Mutating a minibinder against a MoaD/ThiS family protein

Target, a MoaD/ThiS family protein: MREFSEQPRSSQQVPQFRIPGPLRNLSGGQPVVEVQAEDLRGAIDALDGLHPGFRGRLLDDQGEPREFVNLFLNEDDVRLGDGLASKLKATDEIAIVPAVAGGA

Starting binder, 80 residues: PISRKDFYIIVSEALYLAGDDDFGGEPVDAENISVSDFKKLLKENNLTLKDMIEGLKIYGKELKPPYRKFFEELIERALQ

The two are predicted to dock like this:
């Protein structure tokens, strides 16, 4: 039985990045990229290691998330929590989402 | 109900399909994406139009007004 397959659905074994359309040229067209890391900063490093270019698109010169890019850890905008220090579990999904929200 | 993450995934992808690929603050015309492409986007993400209508009710106040209007108009067209 293949209960621990690497399929990204119900039996997810490692954290996954969900890649938005504008960035899929960097991932070779892949909408989902699996990474192994203990926190979000490590996951971005792993993602950039697999697909160079992502670090520059996600982080500014100071190593912080760019103003026009949101990162969601599962359902939560990471800026409202622990940011790049957010710890990851094997079932986590990290969504990269352009920022269109502006508040009031 | 649709999650906040899934809602914003649809929002960003729909705007991208309508030609807004700079993550910009300028609105694009809702006519720039067809209802067919919008419904295809929803299906590809295992979502329905009803899910997006619900999402707009829950999360829509978080959107800048031009973007909220974009989706209100797109949904109205999709319901015709």
């Amino acid at each position: 039985m293949r209960e621990f397959s690497e399929q990204p659905r119900s039996s997810q074994q490692v954290p996954q990045f969900r890649i938005p359309g504008p960035l899929r040229n960097l991932s070779g067209g892949q909408p989902v990229v699996e990474v192994q890391a203990e926190d979000l900063r490590g996951a971005i490093d792993a993602l950039d290691g697999l697909h160079p270019g992502f670090r520059g698109r996600l982080l500014d010169d100071q190593g912080e998330p760019r103003e026009f890019v949101n990162l969601f850890l599962n359902e939560d905008d990471v800026r409202l929590g622990d940011g790049l220090a957010s710890k990851l579990k094997a079932t986590d999904e990290i969504a990269i989402v352009p920022a269109v929200a502006g508040g009031a | 109900p649709i999650s906040r993450k899934d809602f914003y995934i649809i929002v960003s992808e729909a705007l991208y399909l309508a030609g807004d690929d700079d993550f910009g603050g300028e609105p694009v015309d809702a006519e720039n994406i067809s209802v067919s492409d919008f419904k295809k986007l929803l299906k590809e993400n295992n979502l329905t139009l009803k899910d997006m209508i619900e999402g707009l009710k829950i999360y829509g106040k978080e959107l800048k007004p031009p973007y909220r209007k974009f989706f209100e108009e797109l949904i109205e067209r999709a319901l015709q």

The target site includes a strand surface (Arg18, Phe72, Glu93, Ala95, Val97, Pro98), a loop carrying Glu75, a helical patch at Gly21 and Pro22, and the tail from Ala99 to Ala104. Every structure and outcome here comes from computation, not experiment. Each round mutates the binder's parent sequence, meaning the best design so far, and is judged against it.

Round 1. Q: What do Ile9→Val and Glu13→Phe do together in helix 1? A: Predicted affinity falls. In the parent sequence, Ile9 rests against target Arg18, while Glu13 touches target Pro20 and hydrogen-bonds to the Gly21 backbone. The mutant cannot be placed reliably. A phenylalanine side chain cannot form that bond and valine has less reach, so either mutation could be responsible.

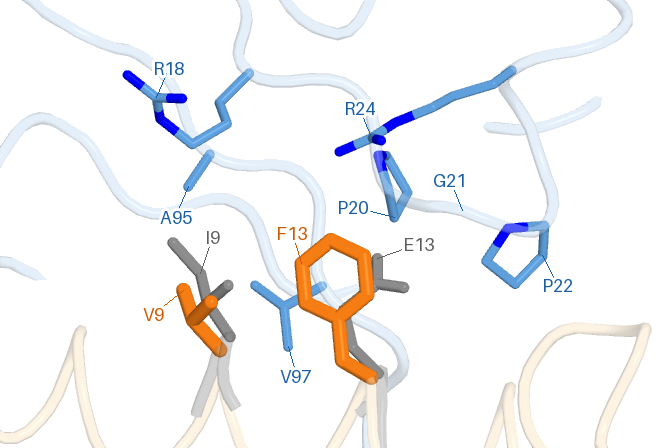
Ile9→Val and Glu13→Phe near target Arg18, Pro20 and Gly21, with old side chains gray, new ones orange and target residues blue. These views use one predicted model apiece and draw its polar contacts as dashes; the text follows the consensus of the predictions, so the two can differ.

Round 2. Q: How does Ser12→Trp fare in the same helix? A: It is computed to be unfavorable. The small serine sits against target Pro98, where an indole may not fit, although the mutant's position is too uncertain to confirm this.

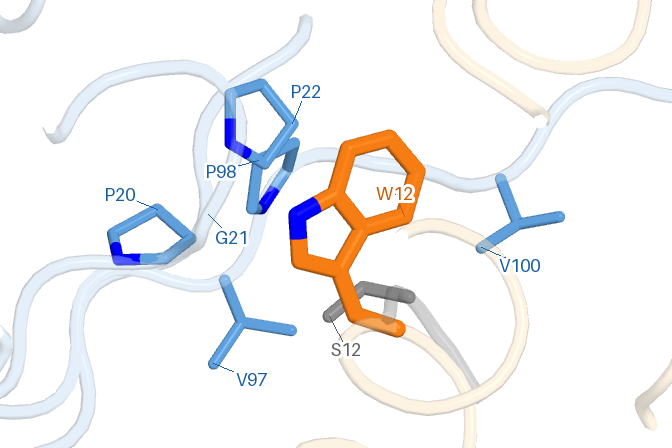
Ser12→Trp near target Pro22, Pro98 and Val100.

Round 3. Q: What about Ser12→Asn? A: Predicted affinity holds about level. Asparagine keeps the contact with target Pro98 and adds a hydrogen bond to its backbone. That bond may only repay the cost of stripping water from the amide. Ser12 stays.

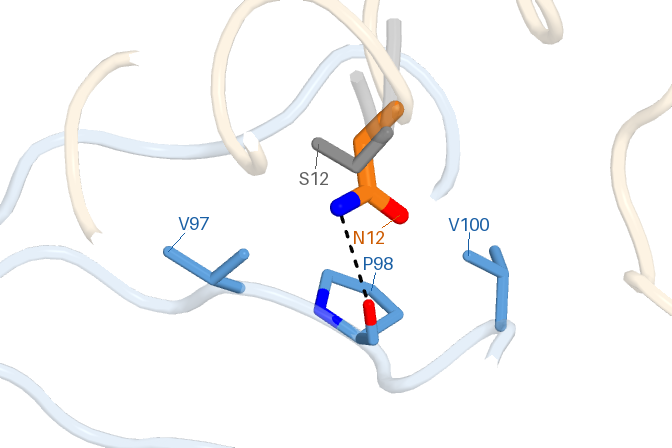
Ser12→Asn beside target Val97, Pro98 and Val100.

Round 4. Q: What follows from Val11→Ile with Ala14→Val in helix 1? A: The pair is computed to be neutral and is not kept. Position 11 meets target Val100 either way, and position 14 has no lasting target contact. Binder Ile9 gains target Ala95 while binder Leu15 loses Val100, perhaps an even trade.

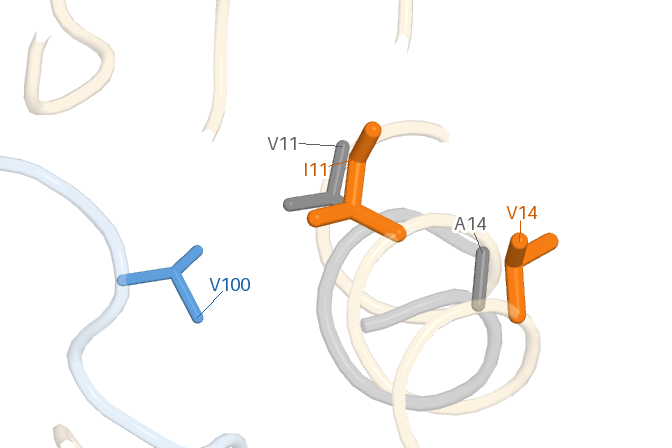
Val11→Ile and Ala14→Val with target Val100.

Round 5. Q: How does Val11→Met compare? A: Predicted affinity hardly moves, so Val11 stays. Methionine lies against target Val100 as valine does, suggesting that several hydrophobic shapes serve equally here.

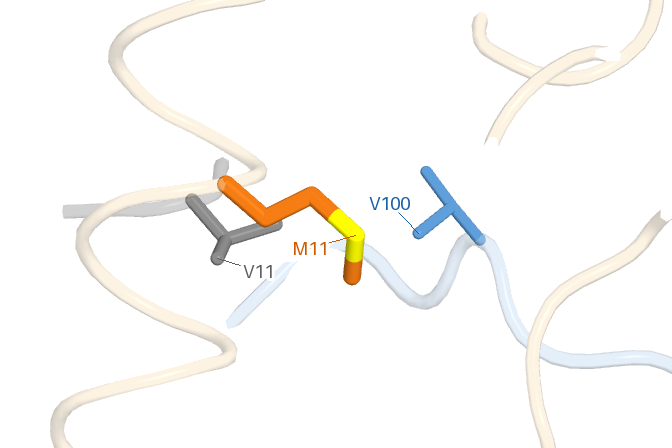
Val11→Met beside target Val100.

Round 6. Q: What does the loop mutation Leu63→His do? A: It makes little computed difference and is dropped. Leucine only grazes target Val100, whereas histidine makes fuller contact. Binder Phe23 also gains target Leu23, but binder Leu15 loses Val100, which may offset the gains.

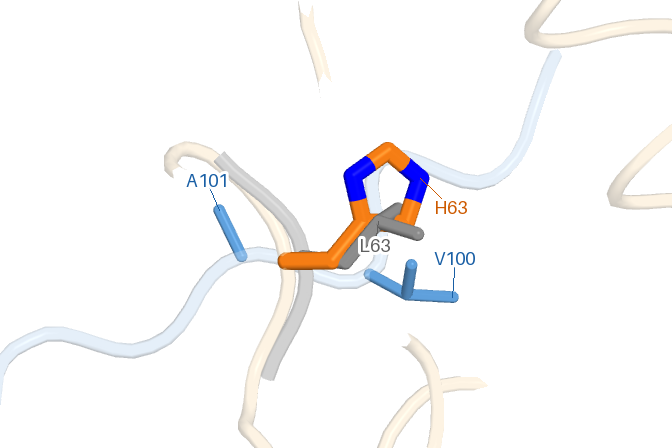
Leu63→His near target Val100 and Ala101, with the old binder overlaid on the new pose.

Round 7. Q: What happens with Tyr8→Trp in helix 1? A: Predicted affinity is about the same, and Tyr8 remains. Tyrosine lies against target Val100 and Ala101. Another aromatic ring might cover these nonpolar residues too, but the mutant's contacts are uncertain.

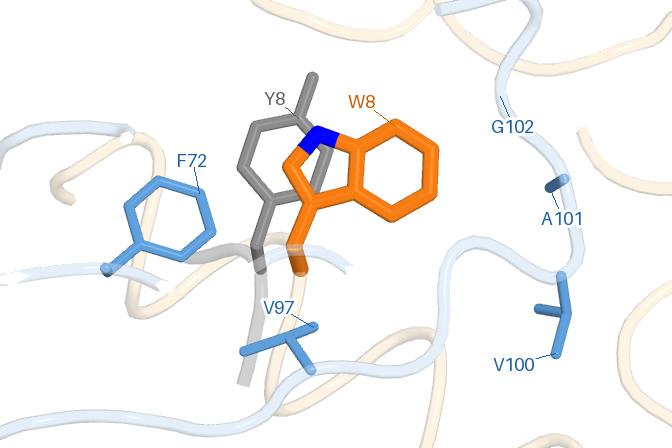
Tyr8→Trp near target Phe72, Val100 and Ala101.

Round 8. Q: Back at position 12, how does Ser12→His fare? A: Predicted affinity falls. No dependable structure shows what replaces serine's contact with target Pro98. With asparagine tolerated and both histidine and tryptophan disfavored, the space may be too tight for a ring.

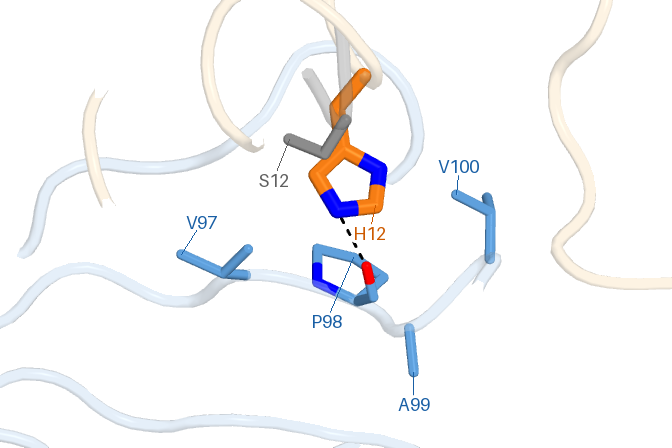
Ser12→His beside target Val97 through Val100.

Round 9. Q: What comes of two loop mutations, Phe23→Trp and Lys64→Ser? A: Together they are computed to be neutral, and neither is kept. In the parent sequence, Phe23 meets target Pro22 and Pro98, and Lys64 meets target Ala101 and Gly102. The new arrangement is uncertain, and the two effects cannot be separated.

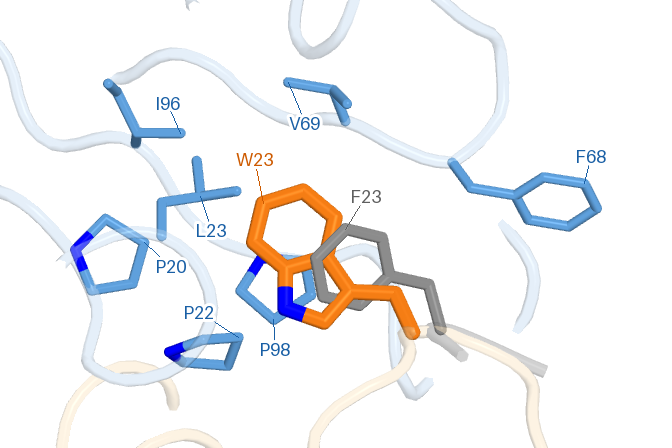
Phe23→Trp near target Pro22, Leu23, Phe68 and Pro98.

Round 10. Q: What is the effect of Glu13→Lys in helix 1? A: The charge reversal is computed to be unfavorable. Glutamate can accept a hydrogen bond from the target's Gly21 backbone, which lysine's side chain cannot. This would also fit round 1, though neither mutant is placed well enough to check.

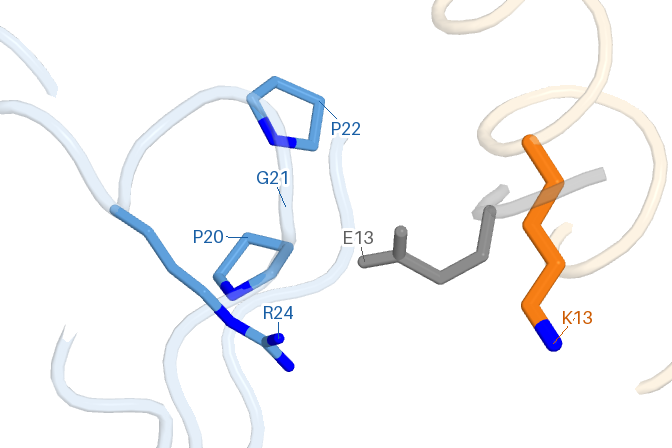
Glu13→Lys near target Pro20, Gly21 and Arg24.

Round 11. Q: How does Tyr16→Val fare, further along helix 1? A: Predicted affinity rises, and Val16 enters the parent sequence. Tyrosine covers target Gly21 and Pro22, while valine reaches only Pro22. Elsewhere, binder Ile9 gains target Val97, and target Val100 gains binder Leu63 but loses Leu15. The benefit may come from this resettling more than from valine's own contact.

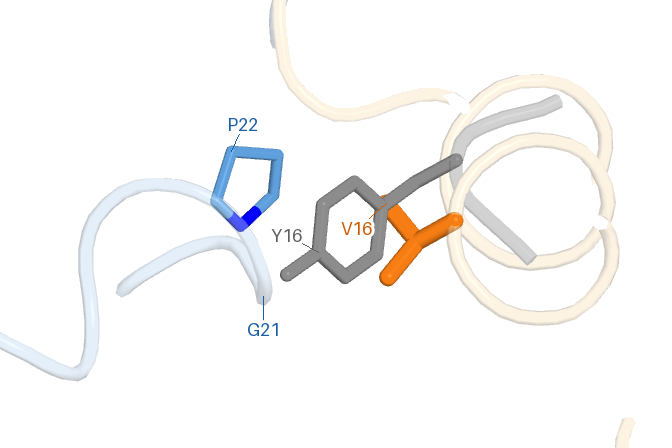
Tyr16→Val beside target Gly21 and Pro22.

Round 12. Q: What does the loop mutation Lys64→Phe do? A: Predicted affinity falls sharply. Lys64 now runs along target Val100, Ala101 and Gly102, with a hydrogen bond between its backbone and Val100's. The mutant has no reliable placement, but a rigid ring may obstruct this close approach.

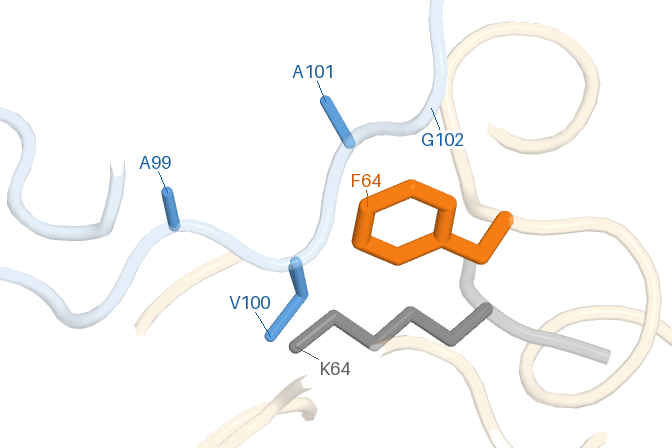
Lys64→Phe beside target Ala99 through Gly102.

Round 13. Q: What about Asp6→Asn in helix 1 with Asp21→Asn in a loop? A: The pair is computed to be favorable, and both join the parent sequence. Neither position touches the target consistently before or after, so contacts do not explain the gain. Removing two negative charges might ease repulsion from this acidic target, but neither mutation can be credited alone.

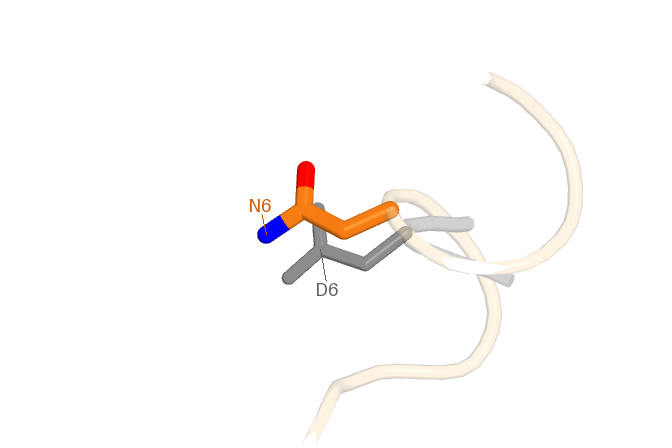
Asp6→Asn, with no target residue near enough to draw.

Round 14. Q: On this background, how does Lys64→Trp fare? A: It is computed to be strongly unfavorable. Here Lys64 has its earlier tail contacts plus a hydrogen bond to the backbone of target Ala99. Tryptophan's position is unresolved, but it probably cannot follow the path of the slender lysine.

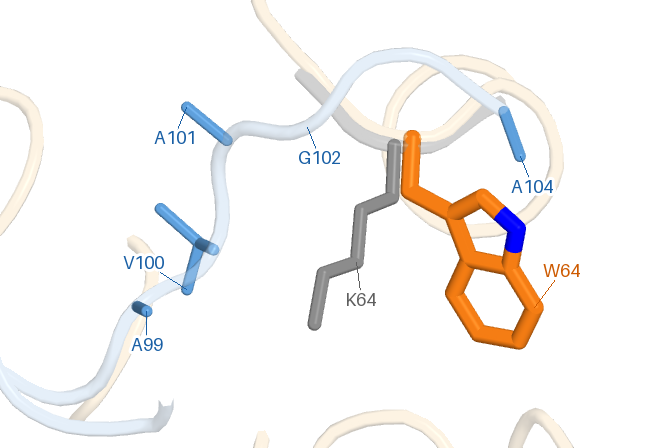
Lys64→Trp near target Ala99 through Gly102 and Ala104, with the mutant overlaid on the earlier design's pose.

Round 15. Q: And Lys64→Tyr? A: Predicted affinity again falls steeply. The same contacts with target Ala99 through Gly102 are at stake, and no trustworthy arrangement emerges. A hydroxyl apparently does not make up for the ring's bulk or the lost charge.

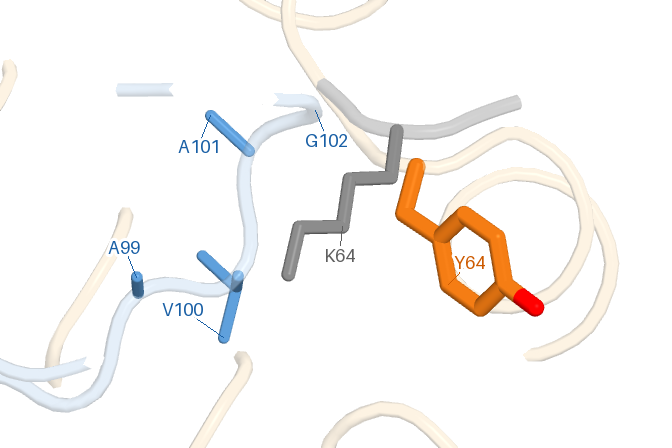
Lys64→Tyr beside target Ala99 through Gly102.

Round 16. Q: What follows from Tyr8→Glu in helix 1? A: The mutation is computed to be unfavorable. Glutamate keeps target Val100 and adds a hydrogen bond to target Asn70, but gives up Ala101, while binder Lys5 loses target Ala95. The polar bond seems a poor exchange for aromatic coverage of the tail.

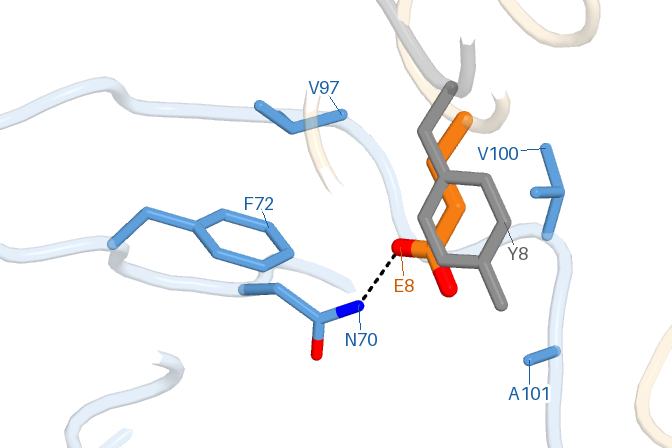
Tyr8→Glu near target Asn70, Val100 and Ala101.

Round 17. Q: What happens when Val16→Tyr restores the starting residue? A: Predicted affinity rises sharply, and Tyr16 is carried forward. The ring covers target Gly21 as well as Pro22, a surface that generally suits a flat aromatic group. Yet round 11 favors the opposite swap, and these contacts do not explain the reversal. The backgrounds differ only at binder positions 6 and 21, so the preference may depend on them.

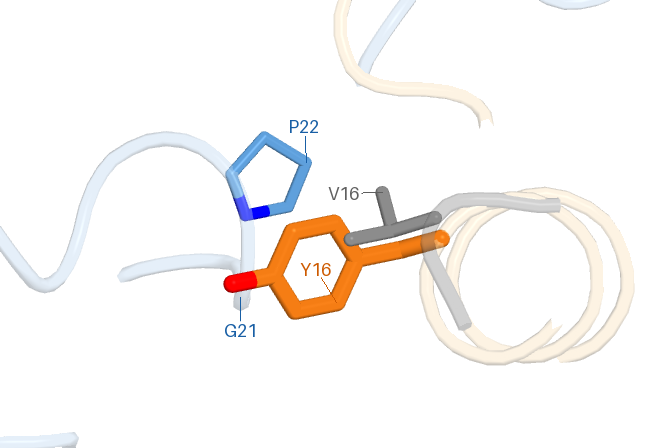
Val16→Tyr beside target Gly21 and Pro22.

Round 18. Q: How does Tyr67→Leu fare in helix 4? A: It is computed to be highly unfavorable. Tyrosine presses against target Val100, whereas leucine only brushes Val100 and Ala101, and the binder shifts. Its Phe23 gains target Leu23 and Phe68, but its Leu63 leaves Val100, and its Ser3 and Glu62 lose hydrogen bonds to target Glu75 and Gly102, respectively. Tyr67 may therefore help position the whole binder.

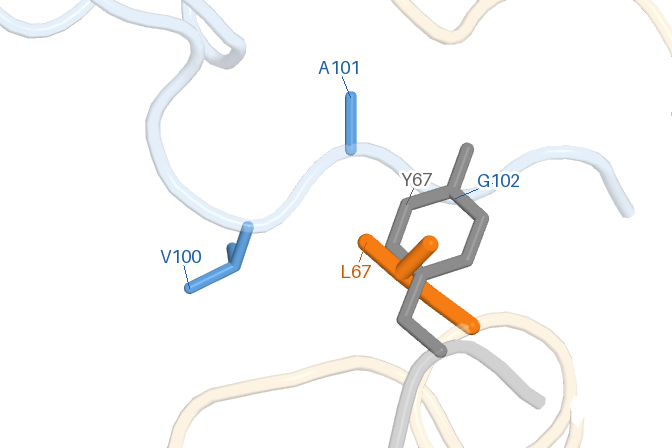
Tyr67→Leu near target Val100, Ala101 and Gly102.

The best design overall comes from round 17: PISRKNFYIIVSEALYLAGDNDFGGEPVDAENISVSDFKKLLKENNLTLKDMIEGLKIYGKELKPPYRKFFEELIERALQ

It differs from the start only by Asp6→Asn and Asp21→Asn, yet its predicted affinity is far higher, and its interface is modelled with confidence.

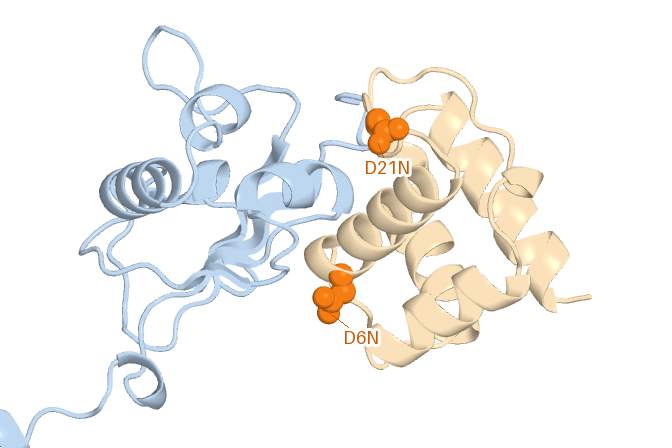
The final complex, with the target pale blue, the binder pale orange and side chains that differ from the start as orange spheres.

The predictions favor a binder that surrounds target Val100 with Tyr8, Val11, Phe23, Leu63 and Tyr67, and hydrogen-bonds to the tail's backbone through Glu62 and Lys64. Position 8 suits an aromatic ring, position 11 accepts several hydrophobic side chains, and position 67 prefers tyrosine to leucine. A compact residue at 12 suits target Pro98, and glutamate at 13 suits target Gly21. With asparagines at 6 and 21, tyrosine is favored at 16. In the final model, binder Lys5 also forms salt bridges with target Glu75 and Glu93, and binder Ser3 and Asn45 hydrogen-bond to target Glu75 and Arg18, respectively, though no round mutates these three. The predictions argue against rings at 12 or 64, lysine at 13 and glutamate at 8.